Our target was a DUF4873 domain-containing protein from Pseudonocardia.

Target sequence, possibly a single domain: MDEDDYAGPATVEVAGRELAVWARMVAVFEPTDGQTHWSGRLNSDHTLHELLDGSSTEITLRTTDGRATGKIGDPDPWGRYRVTGTGHPPFPPAPFPPAPVPLS

Starting nanobody, numbered sequentially like the target: QVQLQESGGGLVQPGGSLRLSCAASGSIFSSNAMGWYRQAPGKQRELVAAINTNGYTTYADSVKGRFTISRDNAKNTVYLQMNSLKPEDTAVYYCTAVNLRTDRQYWGQGTQVTVSS

Backbone model:
Amino acid sequence: MDEDDYAGPATVEVAGRELAVWARMVAVFEPTDGQTHWSGRLNSDHTLHELLDGSSTEITLRTTDGRATGKIGDPDPWGRYRVTGTGHPPFPPAPFPPAPVPLS
Amino acid sequence: QVQLQESGGGLVQPGGSLRLSCAASGSIFSSNAMGWYRQAPGKQRELVAAINTNGYTTYADSVKGRFTISRDNAKNTVYLQMNSLKPEDTAVYYCTAVNLRTDRQYWGQGTQVTVSS
């Protein structure tokens, strides 16, 4: 089930600049490397590519509940940027899903 | 009820031009990226062009330099100007809108473009 663990406002910090974005993100613990991996998509009223050098992909992503360093990728056809990181995500994990309805 | 309405399709000779229009409701237009996909018989639907609310544009390699997407905020309309048309551009062209916060996607009914001598 591909549900977002976080959907809401965030701030991208790169090259001494800040840009407000709307972020949709998930985090997954990966047993094979023992690390949490997080990823998401960022949308902004301003184009992020004007802030990026093209050779540097490191950013800091911040929400009210945390911050983390990640890497930003090329935009999709709608101008949304993919972001990925390893370790503690910049958001709290989603609550556990509701208990399943018992099958009869 | 139609949320996206395409127009401007038709028959055109190679080298000719057409302008497609897609009228959207104001709420769809103001909160969504807009774009065009096309589908030729027996082929997968492919992105042609897209334009974000912030002005970011994307074009398929096969149409770069020939097609231009634009949006008219006063008319809640997105346009696809298609120049130097080729027979391989023949397809049904679909307008689409994508809400960038929710990923909800809307599709128009499609308009036929036929490029033939």
């Amino acid at each position: 089930m591909d549900e977002d663990d976080y959907a809401g406002p965030a701030t991208v910090e790169v090259a001494g600049r800040e840009l407000a974005v709307w972020a949709r993100m998930v985090a997954v613990f990966e047993p094979t490397d023992g690390q949490t991996h997080w990823s998401g998509r960022l949308n902004s009223d301003h184009t992020l590519h004007e802030l990026l050098d093209g050779s540097s992909t490191e950013i800091t992503l911040r929400t009210t509940d945390g911050r983390a360093t990640g890497k930003i990728g090329d935009p999709d056809p709608w101008g949304r940027y993919r972001v990925t990181g390893t370790g503690h995500p910049p958001f709290p994990p989603a609550p556990f899903p509701p208990a399943p309805v018992p099958l009869s | 009820q139609v949320q996206l309405q395409e127009s401007g399709g038709g028959l055109v000779q190679p080298g000719g031009s057409l302008r497609l229009s897609c009228a959207a409701s104001g709420s769809i237009f103001s909160s969504n990226a807009m774009g065009w996909y096309r589908q030729a018989p027996g082929k997968q639907r492919e992105l042609v062009a897209a334009i974000n609310t912030n002005g970011y544009t994307t074009y398929a390699d096969s149409v770069k330099g020939r097609f231009t997407i634009s949006r008219d905020n006063a008319k809640n309309t997105v346009y696809l100007q298609m120049n130097s048309l080729k027979p391989e551009d023949t397809a049904v062209y679909y307008c689409t809108a994508v809400n960038l916060r929710t990923d909800r996607q809307y599709w128009g009914q499609g308009t036929q473009v036929t490029v033939s001598s």

All structures and binding effects here were predicted by computer, and none was measured.

We began in the nanobody's CDR3 with D103E. The original aspartate formed salt bridges with the target's R24, R41 and R80. The mutation was computed to be unfavorable, and the variant could not be placed on the target with confidence. Glutamate keeps the charge but is one carbon longer, so perhaps the extra reach did not suit this design.

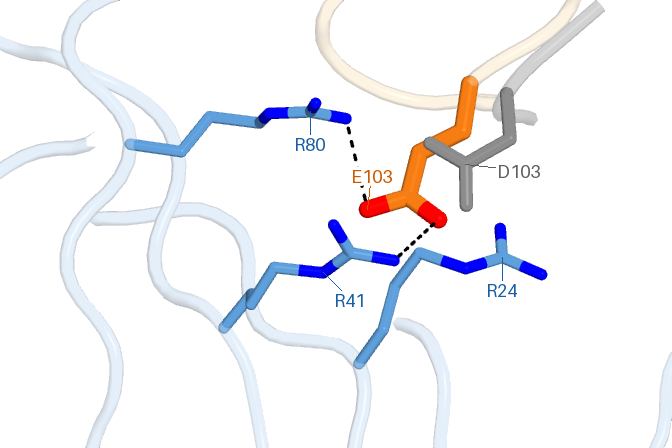
D103E beside target R24, R41 and R80, with the old side chain gray, the new one orange and target residues blue, as in all the close-ups. Here and below, any dashes link polar atoms that lie close in one sampled model; only those that persist from model to model count as bonds in the text.

Back on the starting design, the next step was R101T, also in CDR3, where the arginine rested against the target's W22. This was computed to be unfavorable, with no dependable binding pose. A long arginine can lie along a tryptophan ring, and a short, branched threonine probably could not cover that surface.

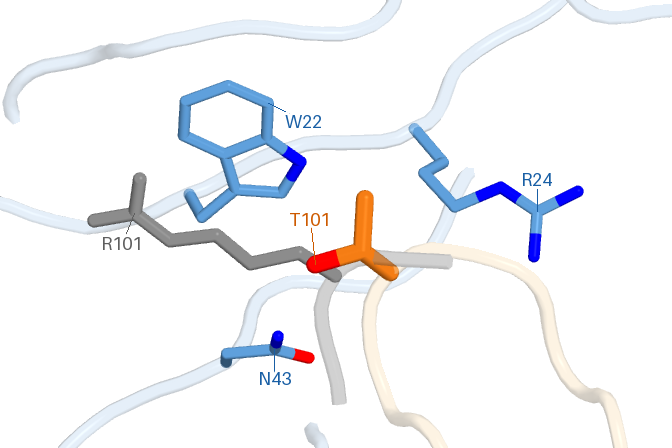
R101T with target W22, R24 and N43.

Then came A50Y in CDR2, at an alanine that touched the target's W78. The computed effect was unfavorable, and the position of the nanobody became uncertain. If a methyl group already reached the tryptophan, there was likely little room for a whole ring.

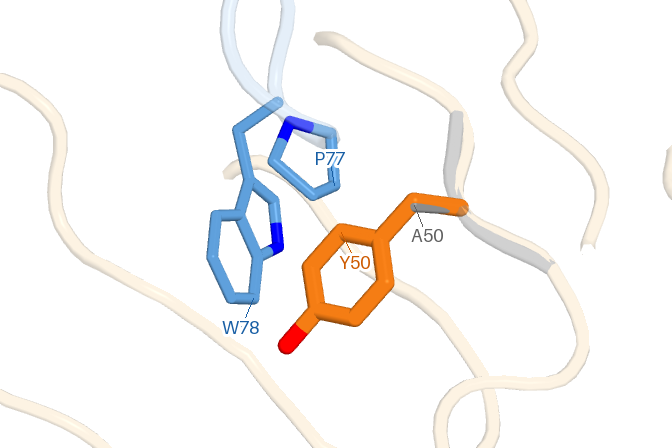
A50Y overlaid on the baseline pose, near target P77 and W78.

The following step paired Y56Q in CDR2 with R101K. The tyrosine lay against the target's H49, P75 and G79, and the arginine against W22. Together the mutations were computed to be unfavorable, and no reliable complex emerged. Glutamine gave up an aromatic face and lysine a flat guanidinium group, but we could not tell which loss mattered.

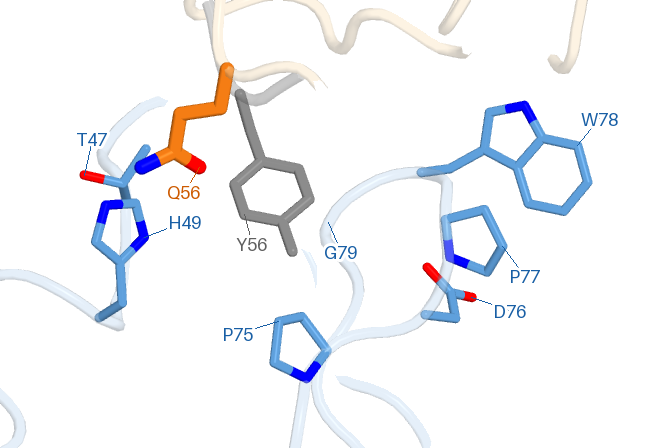
Y56Q overlaid on the baseline pose, with target H49, P75, G79 and their neighbors.

Next was T58L in CDR2. The threonine touched the target's P77 and hydrogen-bonded to its backbone. Leucine was computed to be unfavorable here, leaving the pose in doubt. It could not make that hydrogen bond, and apparently offered too little in exchange.

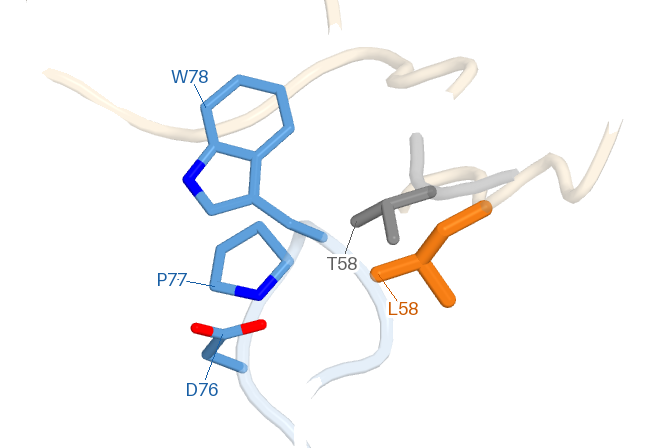
T58L with target D76, P77 and W78.

T58W replaced the same threonine, with its grip on target P77, by a tryptophan. This mutation was computed to be favorable and became the baseline. W58 lay against P77 without the hydrogen bond, and the nanobody's Y56 gained contact with target W78. Aromatic rings stack well on proline, so a broad, flat face may have repaid the lost bond where leucine had not.

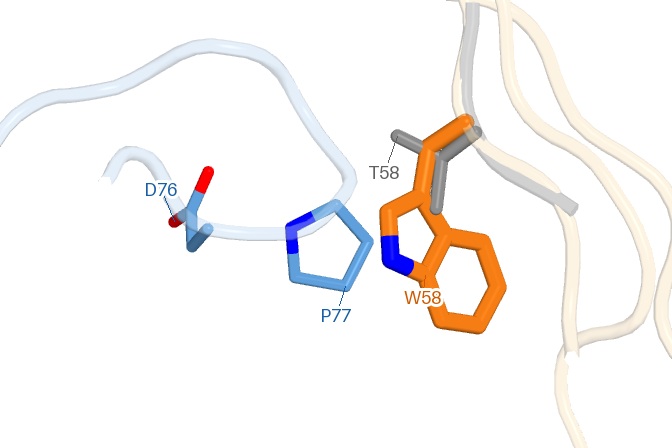
T58W with target D76 and P77.

On that baseline, G35K in CDR1 was combined with Y56F. The glycine only grazed the target's W78, while the tyrosine contacted H49, P75, W78 and G79. The pair was computed to be strongly unfavorable and gave no trustworthy pose. A long, charged lysine may have crowded W78, though the missing tyrosine hydroxyl could also have contributed.

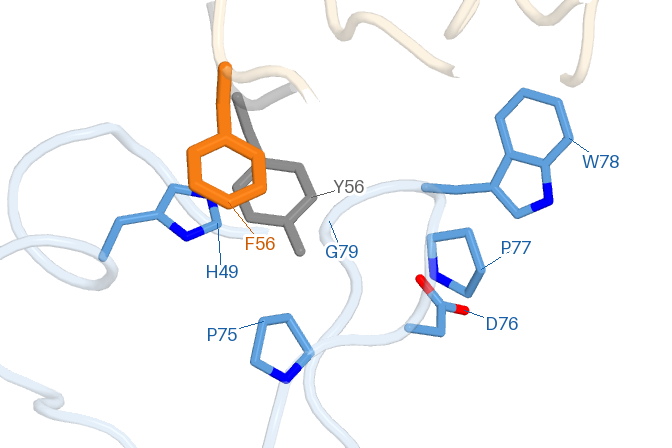
Y56F overlaid on the baseline pose, with target H49 and P75 through G79.

We then took V98L and D103E together, both in CDR3. The valine contacted the target's W78, and the aspartate leaned on R24 while forming salt bridges with R24, R41 and R80. This combination was computed to be favorable, and both mutations joined the baseline.

L98 still met W78, and E103 kept the aspartate's contacts, although it came close to the like charge of target D4. Leucine may have fitted the tryptophan more snugly, but it was never tried alone. Remember that D103E by itself had been unfavorable in the starting design. Its effect might have depended on L98 or W58, or the leucine might have outweighed a cost.

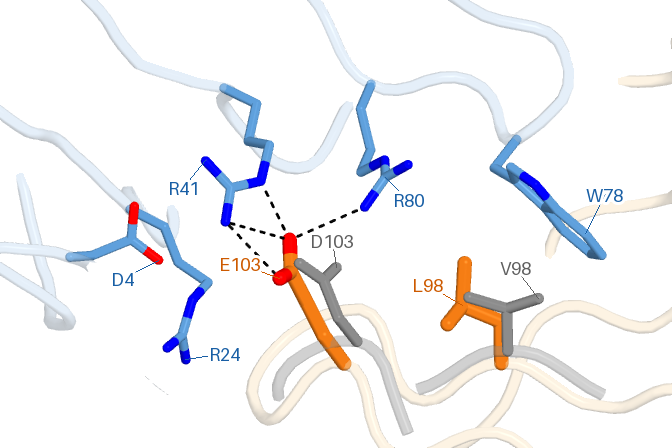
V98L and D103E with target D4, R24, R41, W78 and R80.

One place along CDR3, R104L replaced an arginine that had no persistent contact with the target. The mutation was computed to be about neutral, so the baseline kept its arginine. Leucine made no lasting contact either, which plausibly explained why the chemistry mattered so little.

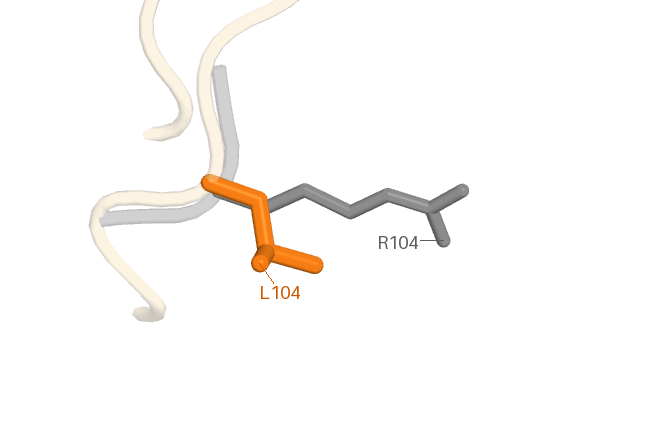
R104L, with no target residue near enough to be drawn.

Another step combined W58G with L100F in CDR3. The tryptophan covered the target's P77, and the leucine nestled against N43 and R80. The result was computed to be strongly unfavorable, with no convincing placement of the nanobody. Glycine removed the ring over the proline, and phenylalanine may have been too bulky for the leucine's site. Either could have been responsible.

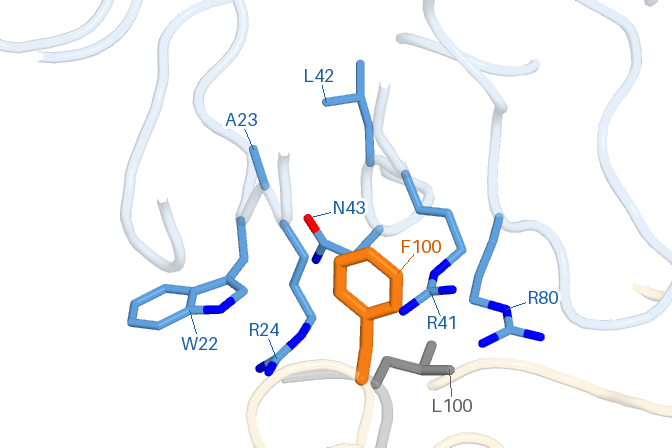
L100F among target residues including W22, R24, R41, N43 and R80.

In CDR1, A33I enlarged an alanine that sat against the target's W78. Its computed effect was very unfavorable, and the pose could no longer be trusted. As at position 50, the likely problem was space, with a branched side chain intruding where the tryptophan needed to sit.

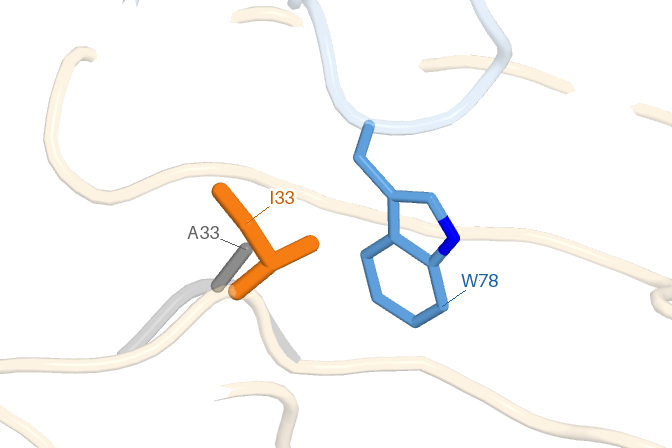
A33I overlaid on the baseline pose, beside target W78.

Next door, N32S changed a CDR1 asparagine that made no sustained contact with the target. The step was computed to be favorable, and serine entered the baseline. S32 had no sustained contact either, but other things changed. The nanobody's R101 gained a backbone hydrogen bond to target W22, while Y56 lost its contact with W78 and a hydrogen bond to the backbone of D76. The loops may have settled differently, though these contacts did not clearly explain the gain.

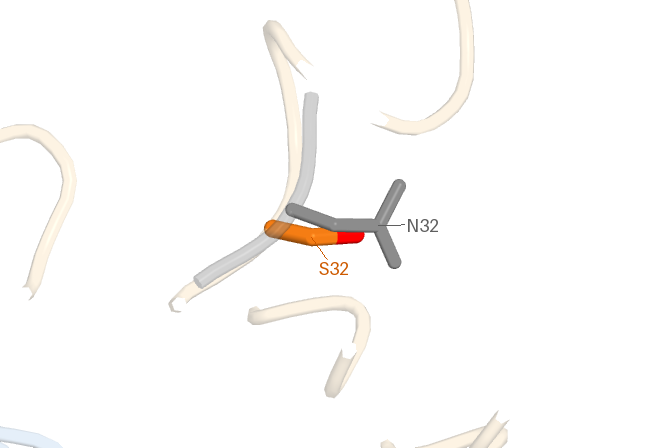
N32S, with no target residue within drawing range.

With L100A, we shortened the leucine lying against the target's N43 and R80. That was computed to be highly unfavorable, and no well-defined complex was found. Alanine probably left a gap where leucine had met the nonpolar parts of those side chains.

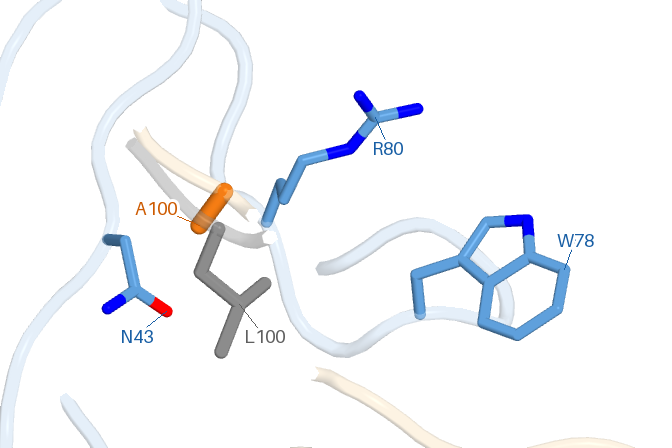
L100A overlaid on the baseline pose, with target N43, W78 and R80.

G35T put a threonine in place of the glycine that just brushed the target's W78. The computed outcome was strongly unfavorable. T35 itself still only skimmed the tryptophan, but the pose shifted, and the nanobody's Y37, A50 and T96 all lost contact with W78. The glycine seemed to matter for the space it left: even a modest side chain apparently dislodged the tryptophan. That would also fit the earlier pair containing G35K.

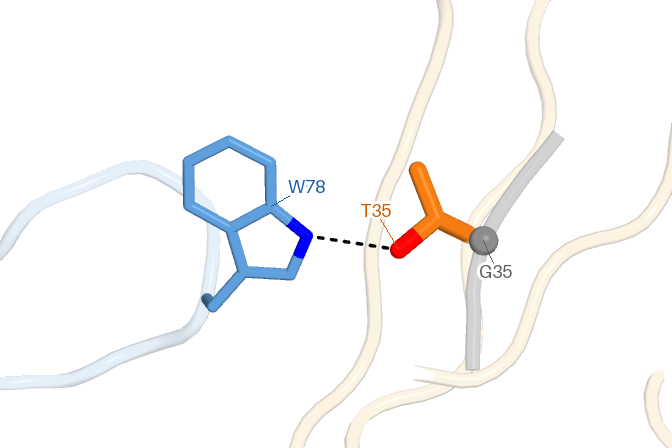
G35T beside target W78.

L100R placed an arginine where leucine contacted the target's N43 and R80. This mutation was computed to be sharply unfavorable, and the binding pose was unresolved. A positive charge would have faced the target's own R80, with R24 and R41 nearby. Taken with the alanine result, it suggested a site suited to a medium-sized, nonpolar side chain.

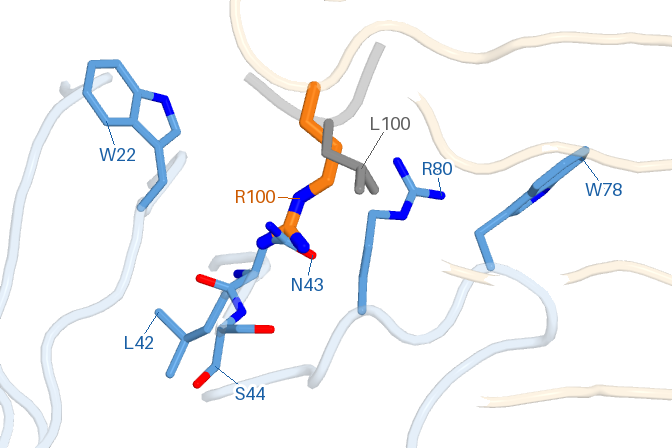
L100R overlaid on the baseline pose, near target W22, N43, W78 and R80.

A33V swapped the alanine touching the target's W78 for valine. It was computed to be strongly unfavorable and yielded no credible pose. Valine is smaller than isoleucine, but both branch right next to the backbone, and that was probably more than this spot could hold.

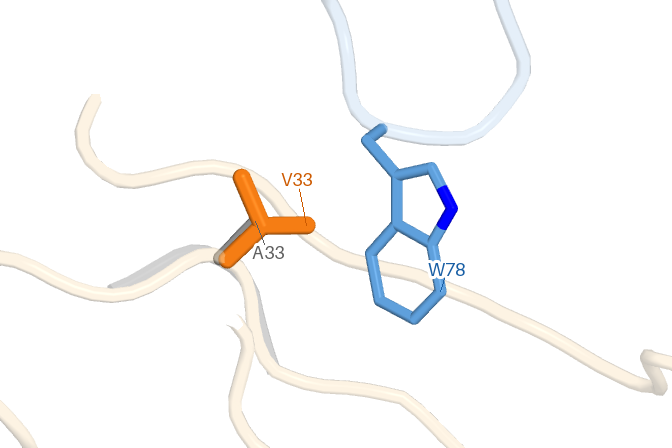
A33V overlaid on the baseline pose, beside target W78.

The best design overall therefore carried N32S, T58W, V98L and D103E. It was computed to be far more favorable than the start, and its interface was predicted with confidence.

Final nanobody sequence: QVQLQESGGGLVQPGGSLRLSCAASGSIFSSSAMGWYRQAPGKQRELVAAINTNGYTWYADSVKGRFTISRDNAKNTVYLQMNSLKPEDTAVYYCTALNLRTERQYWGQGTQVTVSS

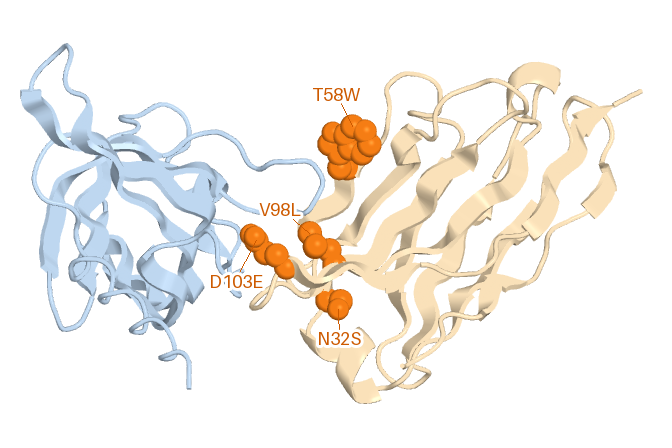
The whole final complex, with the target pale blue, the nanobody pale orange and the side chains that differ from the start as orange spheres.

So what did this target want? Above all, the predictions favored a pocket for its W78, lined by the nanobody's A33, Y37, L47, A50, T96 and L98. They favored keeping alanine at 33 and 50 and glycine at 35, since every variant with more bulk there was computed to be unfavorable.

Beside that pocket, the predictions favored tryptophan at nanobody position 58, against target P77. Y56 lay along target H49, P75 and G79, and although it was never changed alone, no variant replacing it helped. The nanobody's N52 hydrogen-bonded to target N43 and the W78 backbone, and N54 to the S44 backbone, but neither was varied.

In CDR3, the predictions favored leucine at 100 against target N43 and R80, arginine at 101 against W22, and an acid at 103 facing R24, R41 and R80. Only acids were tried there, and glutamate was favored only in the company of L98 and W58. Away from direct contact, serine was preferred at 32, while the swap at 104 made little difference. The things to avoid, by these predictions, were shrinking the side chains at 100 and 101, bringing a positive charge to 100, and crowding the target's W78.